Scientist: Which surface does this minibinder cover on its target, a DNA-binding protein from Bacteroidales?

The target sequence, possibly one domain of the protein, is: MSSLPSGVRLVALLNEHLGDIMSRERTNTASIHLYCTGPYWVAFEYSAYQLRRAFPDSEVTPMRLFGYPFPVVMVSVTDRSLRSYARKHILRRDDKDYKQLAVPGLSLVDYRAWHAGEVKGLPLLNEKV

The 63-residue starting binder is: SFNIKFDEEDAKALISLDLKFAIEEANEYLKGGKPSKEDIEKIEEIFKDFRESKEFILSEIPN

Modelled complex:
Amino acid sequence: MSSLPSGVRLVALLNEHLGDIMSRERTNTASIHLYCTGPYWVAFEYSAYQLRRAFPDSEVTPMRLFGYPFPVVMVSVTDRSLRSYARKHILRRDDKDYKQLAVPGLSLVDYRAWHAGEVKGLPLLNEKV
Amino acid sequence: SFNIKFDEEDAKALISLDLKFAIEEANEYLKGGKPSKEDIEKIEEIFKDFRESKEFILSEIPN
Repeated sequence: MSSLPSGVRLVALLNEHLGDIMSRERTNTASIHLYCTGPYWVAFEYSAYQLRRAFPDSEVTPMRLFGYPFPVVMVSVTDRSLRSYARKHILRRDDKDYKQLAVPGLSLVDYRAWHAGEVKGLPLLNEKV
Repeated sequence: SFNIKFDEEDAKALISLDLKFAIEEANEYLKGGKPSKEDIEKIEEIFKDFRESKEFILSEIPN
């Protein structure tokens, strides 16, 4: 039926949309863009930073993906946590596999410091050869 | 579009994430004490989905 494993959905999301996702994040000032992987929702880069600050139970996953030349920081929340948030807040967009939360903009300097700290421990690609 | 693959470290991180969330969701069904038959079925489904996701993530590591 439609209950594909979260890893399958994540890889499909990245292969089909990572370029658009990253482009959207480059101009992001006040939104959290969330993408469904089934049991949980993921956000990237500036949206990930915003999500981490808004959801104390969120999980941070920095990655150096084969097939993409830059490190990517992903933050994830469970569908249960997002449903709880949605009972208290009006979402800017509320589609089946995509949601947009409106949040106050946060310091770009603080975001860049956070992002650098999260990717600091990732191996360089040539070090893994 | 891209041809995204996970290295071993990415795969470990993603499996760890999936497992942590599976445990958290299963615990929601357990926190009232005695789980119903329906609760047990939900928990079983959660871990079936985790195992399938883990198998897929491991299959995506380049040789």

Colleague: It covers a helical face running from target S6 to G19, a patch of strands including Y40, E59 and M63, and the loop from R64 to Y68. The structures and binding effects all come from computation, with nothing measured at the bench. Each round is compared with the reference, the best design so far.

Scientist: What happens with F56W? That binder phenylalanine, in helix 2, rests against target G7, V8 and V11.

Colleague: The variant is predicted to bind worse, so F56 stays. Tryptophan reaches the same residues, which suggests that its larger ring adds bulk without finding anything more to grip.

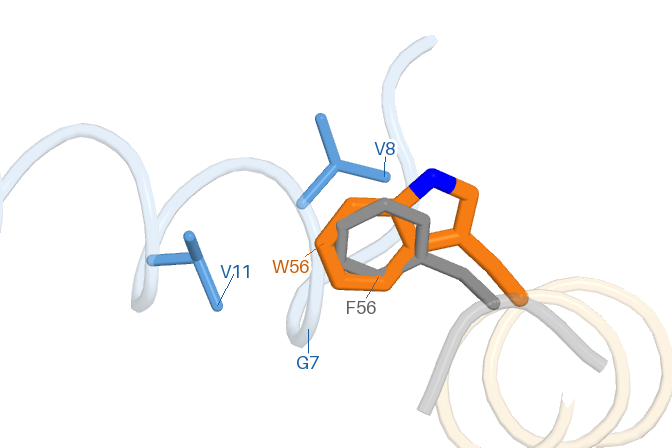
F56W beside target G7, V8 and V11, with the old side chain gray, the new one orange and target residues blue. Only one of the repeated predictions is pictured each time, with dashes for its possible hydrogen bonds; some don't hold up in repeat predictions, and the text doesn't count them.

Scientist: And D10Y, in helix 1? The aspartate touches target M63 and hydrogen bonds to the backbone of R64.

Colleague: That is expected to be a much weaker binder, and is dropped. Tyrosine contacts target M63, R64 and L122, but the hydrogen bond disappears, and binder L14 and F21 lose some packing. The ring probably displaces a polar anchor and nudges the helix.

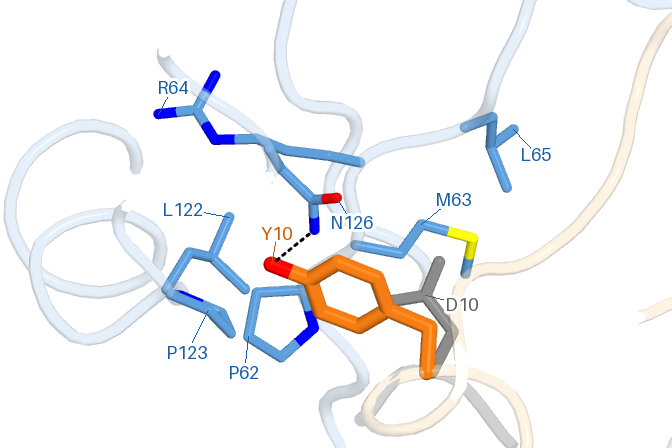
D10Y with target M63, R64 and L122.

Scientist: Binder I4, in the opening loop, lies against target L14, N15, L65 and G67, and its backbone hydrogen bonds to N15. What about I4V?

Colleague: Predicted binding is about the same, and I4 remains. Valine keeps the backbone bond and the contacts with target L14 and L65, which may be the essential ones here.

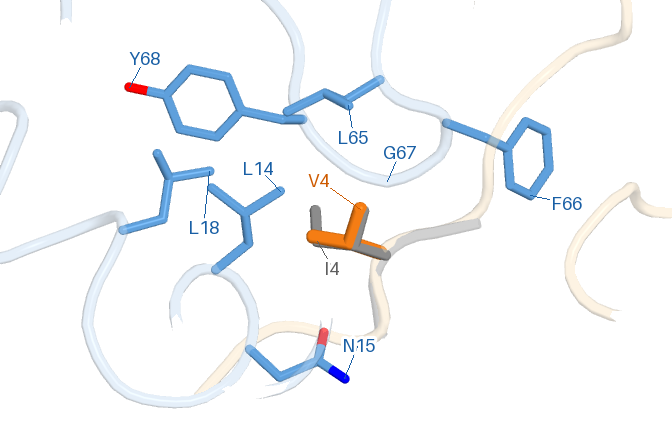
I4V among target L14, N15, L65 and G67.

Scientist: How does E52W fare? This helix 2 glutamate sits against target P5.

Colleague: It is predicted to bind far worse, so the reference holds. The variant has no reliable placement on the target, leaving no contacts to explain the loss.

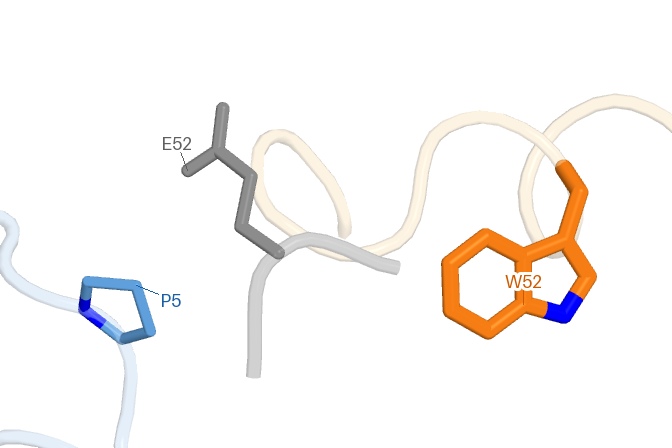
E52W near target P5, overlaid on the reference pose.

Scientist: What if that same neighbour of target P5 becomes methionine, E52M?

Colleague: Again a much weaker binder is expected, and E52 stays. The binding pose is uncertain here too. Both replacements swap an acid for a hydrophobic group, so the charge or polarity may matter.

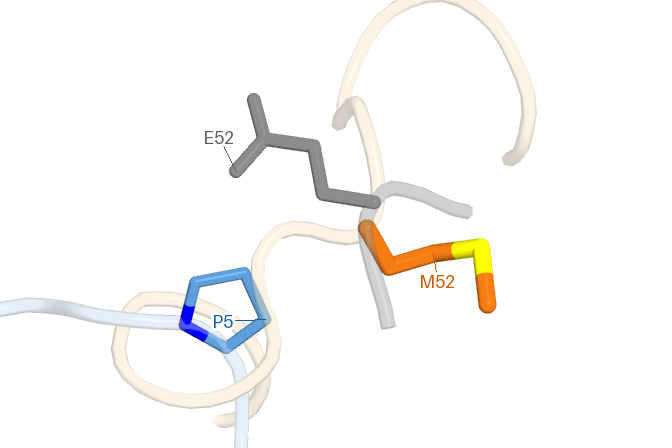
E52M near target P5, overlaid on the reference pose.

Scientist: Back in the opening loop, F2 touches target L18, G19 and Y68 and shares a backbone hydrogen bond with N15. What does F2L do?

Colleague: It is predicted to bind better and becomes the reference. Leucine keeps the bond and the contacts with target L18 and Y68, gives up G19 and now packs against N15. A smaller, nonplanar hydrophobe may settle more easily beside this helix.

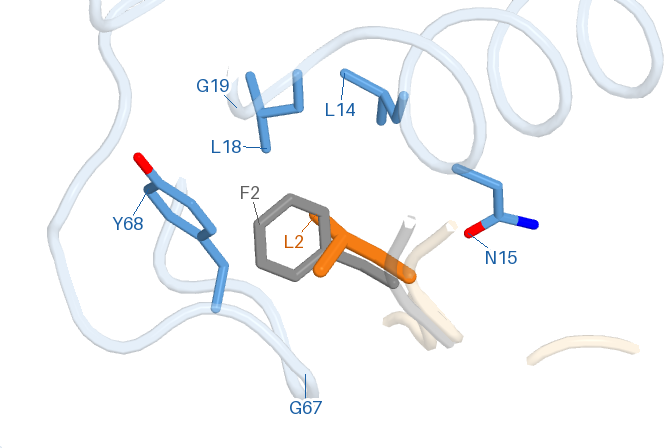
F2L with target N15, L18, G19 and Y68.

Scientist: And K5L? The binder's loop lysine leans on target F66, and their backbones share a hydrogen bond.

Colleague: The prediction is for a weaker binder, so K5 is retained. Leucine makes both of the same interactions, and the contacts do not account for the difference.

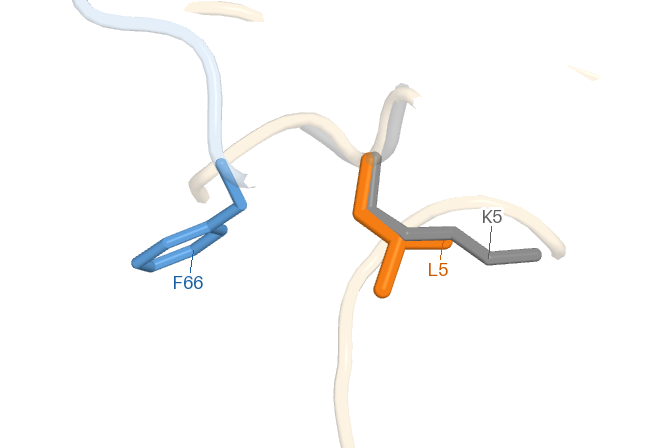
K5L beside target F66.

Scientist: What about I4M, replacing the isoleucine that lies between target L14 and L65?

Colleague: This one is predicted to bind far worse and is set aside. Methionine still meets target L14, N15 and L65 and keeps the backbone bond, but binder L2 loses target Y68. Perhaps a long, unbranched chain disturbs the loop where a compact, branched one fits.

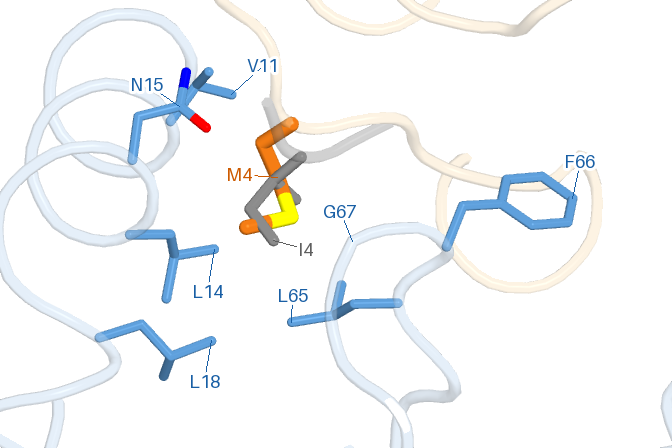
I4M among target L14, N15 and L65.

Scientist: This round is D7T+E9H. Binder D7, in the loop, contacts target F66, while E9, in helix 1, only grazes target P123. How does the pair do?

Colleague: Together they are expected to give a stronger binder, and both join F2L in the reference. T7 stays on target F66, H9 now rests against P123, and binder D18 gains packing with target Y40. Closer fit or the removal of negative charge could help, but neither mutation can be credited alone.

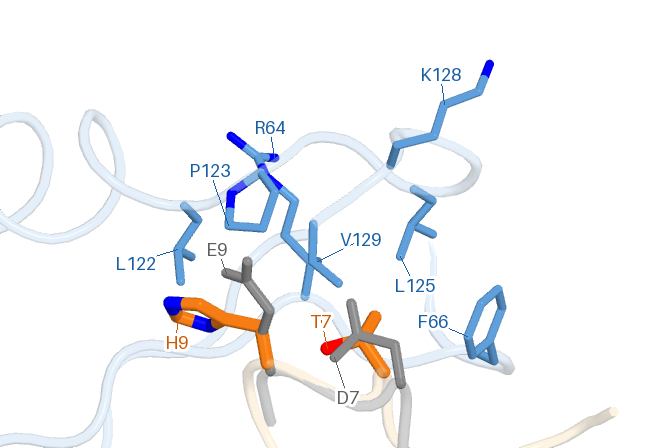
D7T+E9H with target R64, F66, P123 and L125.

Scientist: Binder E60, in helix 2, hardly reaches target V11. What comes of E60Q?

Colleague: No real change in binding is predicted, so the reference stands. Glutamine is just as marginal a contact, and the charge seems to matter little at this edge.

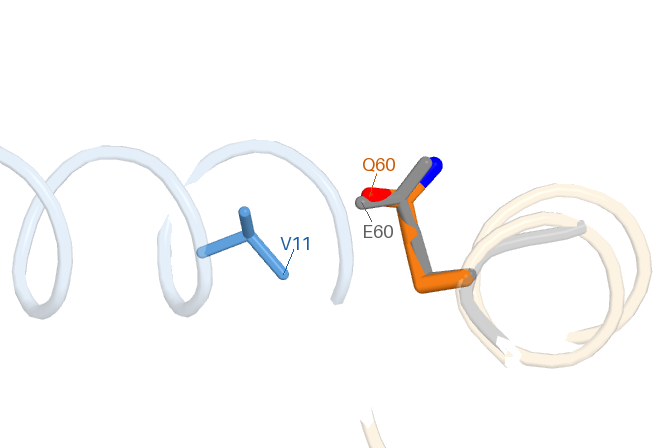
E60Q near target V11.

Scientist: How about I4L+L17Y? Binder I4 now touches target L14, N15 and L65, and binder L17, in helix 1, covers target Y40, E59 and S76.

Colleague: The pair is predicted to bind about as well as the reference and is not carried forward. L4 meets target L14, L65, G67 and Y68, while Y17 keeps only E59. Other contacts shuffle: binder F6 gains target M63, for instance, and binder L2 loses target L18. The gains and losses may cancel.

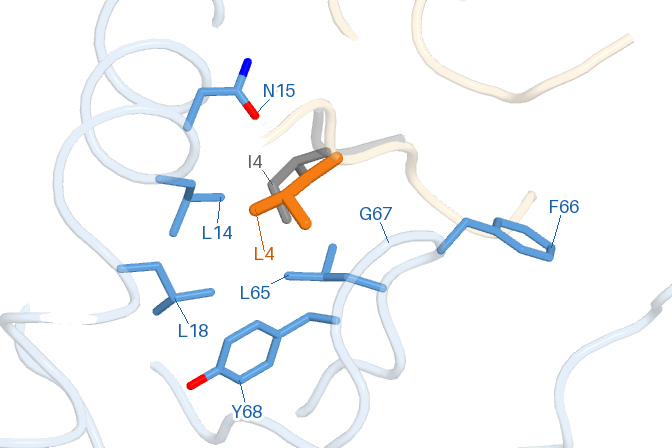
I4L with target L14, L65, G67 and Y68.

Scientist: And E60S, at the glutamate that just brushes target V11?

Colleague: Expected binding stays level, and E60 remains. Serine also scarcely meets V11, consistent with a position that contributes little.

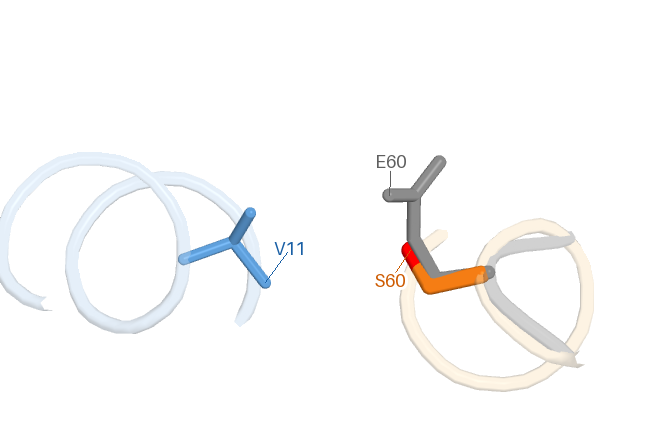
E60S near target V11.

Scientist: Binder D18, in helix 1, hydrogen bonds to target S6 and Y40 and lies against the Y40 side chain. What does reversing its charge with D18R do?

Colleague: The variant is predicted to bind better, so R18 enters the reference. Arginine keeps the bond to S6, loses the one to Y40 and packs against both. Binder E25 gains packing with target T78 and R80, binder L17 shifts from Y40 and S76 to T61, and binder I57 leaves target G7. The long side chain may cover more surface and reseat helix 1 favorably.

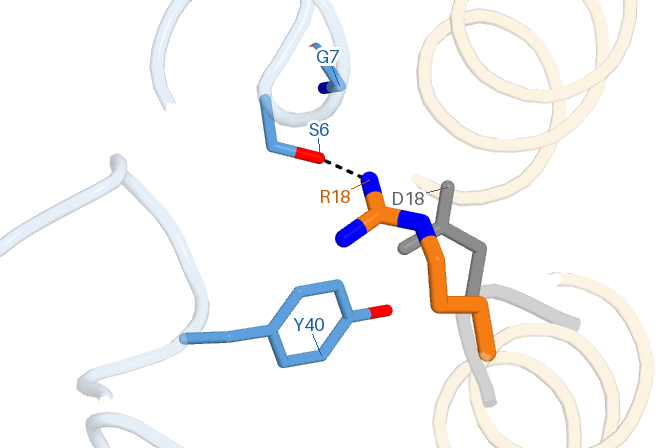
D18R with target S6, G7 and Y40.

Scientist: What about E52D, shortening the glutamate that rests on target P5?

Colleague: Binding is predicted to be essentially unchanged, and the reference keeps E52. Aspartate still touches P5. Set beside tryptophan and methionine, this suggests that acidic or polar character counts for more than length.

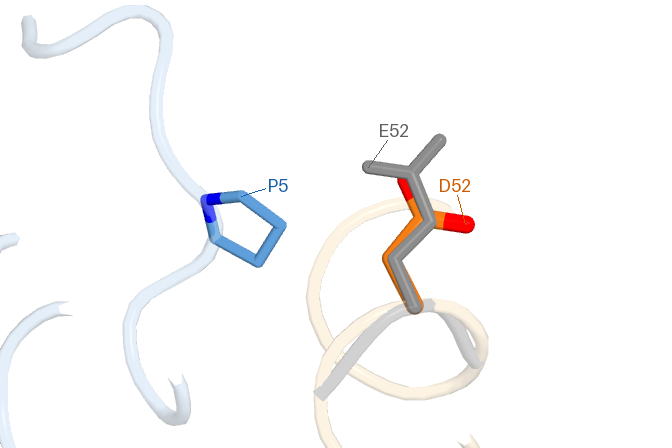
E52D beside target P5.

Scientist: In helix 2, D49 hydrogen bonds to the side chain and backbone of target S6. Binder S53 does likewise and also bonds to the backbone of target G7. What happens with D49L+S53W?

Colleague: A far weaker binder is expected, and neither mutation is kept. L49 has no consistent contact, while W53 presses against target S6, G7 and L10 without the hydrogen bonds. Binder R18 also loses its hold on S6. Dismantling this polar network is the likely cost, though the two mutations cannot be separated.

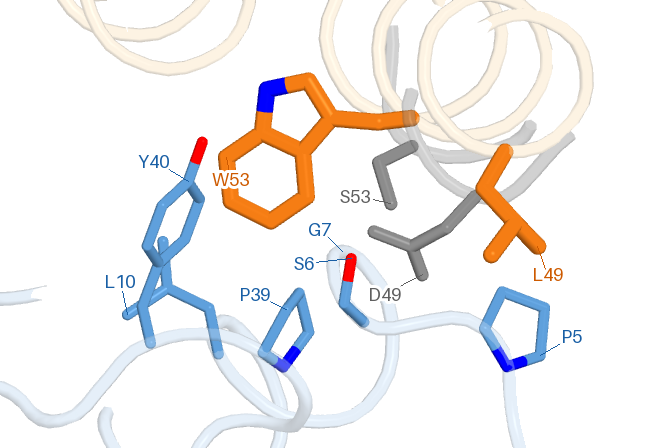
D49L+S53W with target P5, S6, G7 and L10.

Scientist: Binder F6, in the opening loop, nestles against target V11, L14 and L65. How does F6E turn out?

Colleague: It is predicted to bind much worse, so F6 stays. No dependable pose emerges, so the new contacts are unknown, but placing a charge among those hydrophobic residues would plausibly be costly.

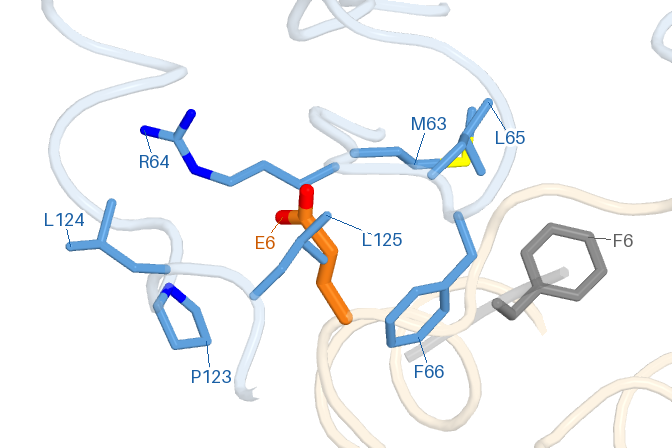
F6E overlaid on the reference pose, near target M63, R64, L65 and F66.

Scientist: And F6I+F21N? Alongside that same F6, it changes F21 in helix 1, which spans target Y40, E59, S76, V77 and T78.

Colleague: This pair is expected to be a much weaker binder, and the reference is unchanged. I6 reaches only target L65, and N21 only Y40. Binder R18 also trades its hydrogen bond with target S6 for one with S76. Losing the coverage of the rings probably explains it, with each mutation's share unknown.

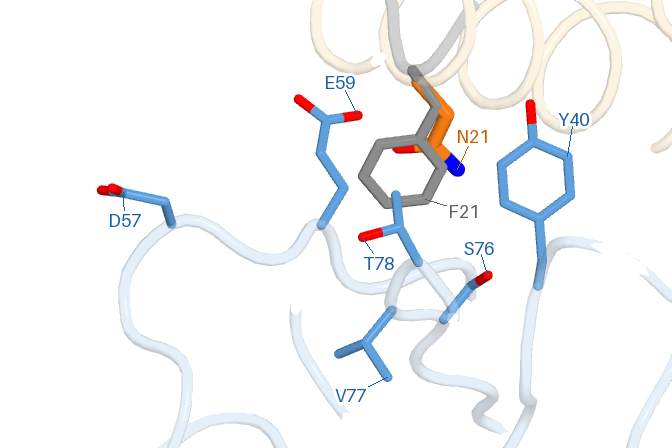
F21N with target Y40, E59, S76, V77 and T78.

Scientist: What does H9S do, where the binder's histidine rests on target P123?

Colleague: Predicted binding is about equal, so H9 stays. Serine touches P123 too, which suggests that the gain from D7T+E9H does not depend on the histidine ring itself.

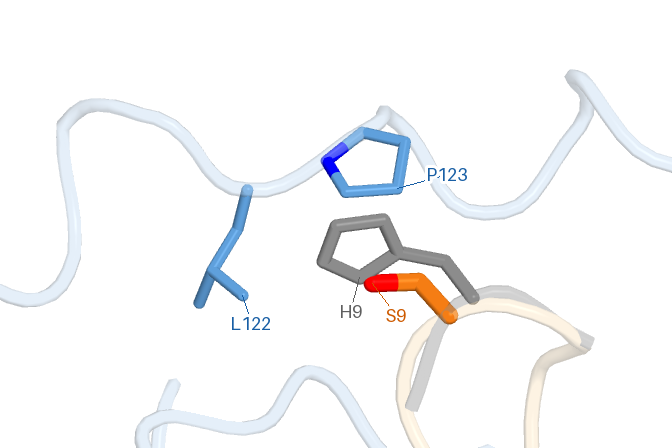
H9S beside target L122 and P123.

Scientist: Which design ranks best overall?

Colleague: The one carrying F2L+D7T+E9H+D18R. It is predicted to bind far better than the starting design, and its interface is modelled with confidence.

Its sequence is: SLNIKFTEHDAKALISLRLKFAIEEANEYLKGGKPSKEDIEKIEEIFKDFRESKEFILSEIPN

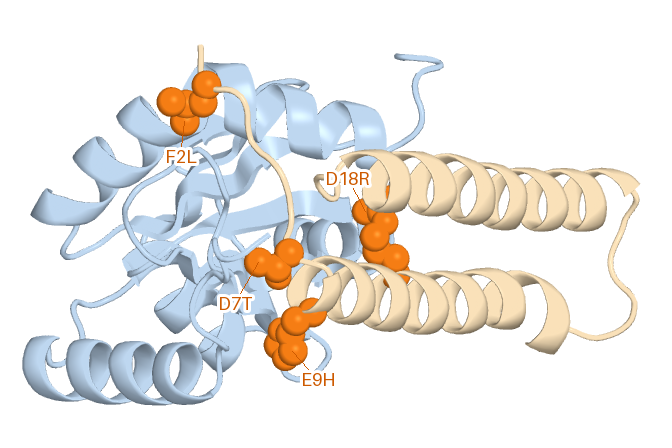
The whole final complex, with the target pale blue, the binder pale orange and the side chains from F2L+D7T+E9H+D18R as orange spheres.

Scientist: So what does this target want from a binder?

Colleague: The predictions favor an opening loop that hydrogen bonds through its backbone to target N15 and F66 and lays hydrophobic side chains between the target's helix and loop. On the binder, that means leucine at 2, a compact branched residue at 4 and phenylalanine at 6, with lysine preferred to leucine at 5. Threonine at 7 is favored in company with histidine or serine at 9.

In helix 1, they favor aspartate at 10 for the backbone of target R64, and arginine at 18 against target S6 and Y40. Binder F21 covers the strands, though its role is never tested alone, and binder E25 and E28 form salt bridges with target R80. In helix 2, the preference is for small hydrogen-bonding residues at 49 and 53, judged as a pair, an acid at 52 and phenylalanine at 56. Position 60 accepts each polar residue tried.

The changes to avoid, as predicted, are larger rings at 10 or 56, methionine at 4, an acid at 6, hydrophobic replacements at 52, removing the rings at 6 and 21 together, and trading the hydrogen bonds around target S6 for hydrophobic bulk.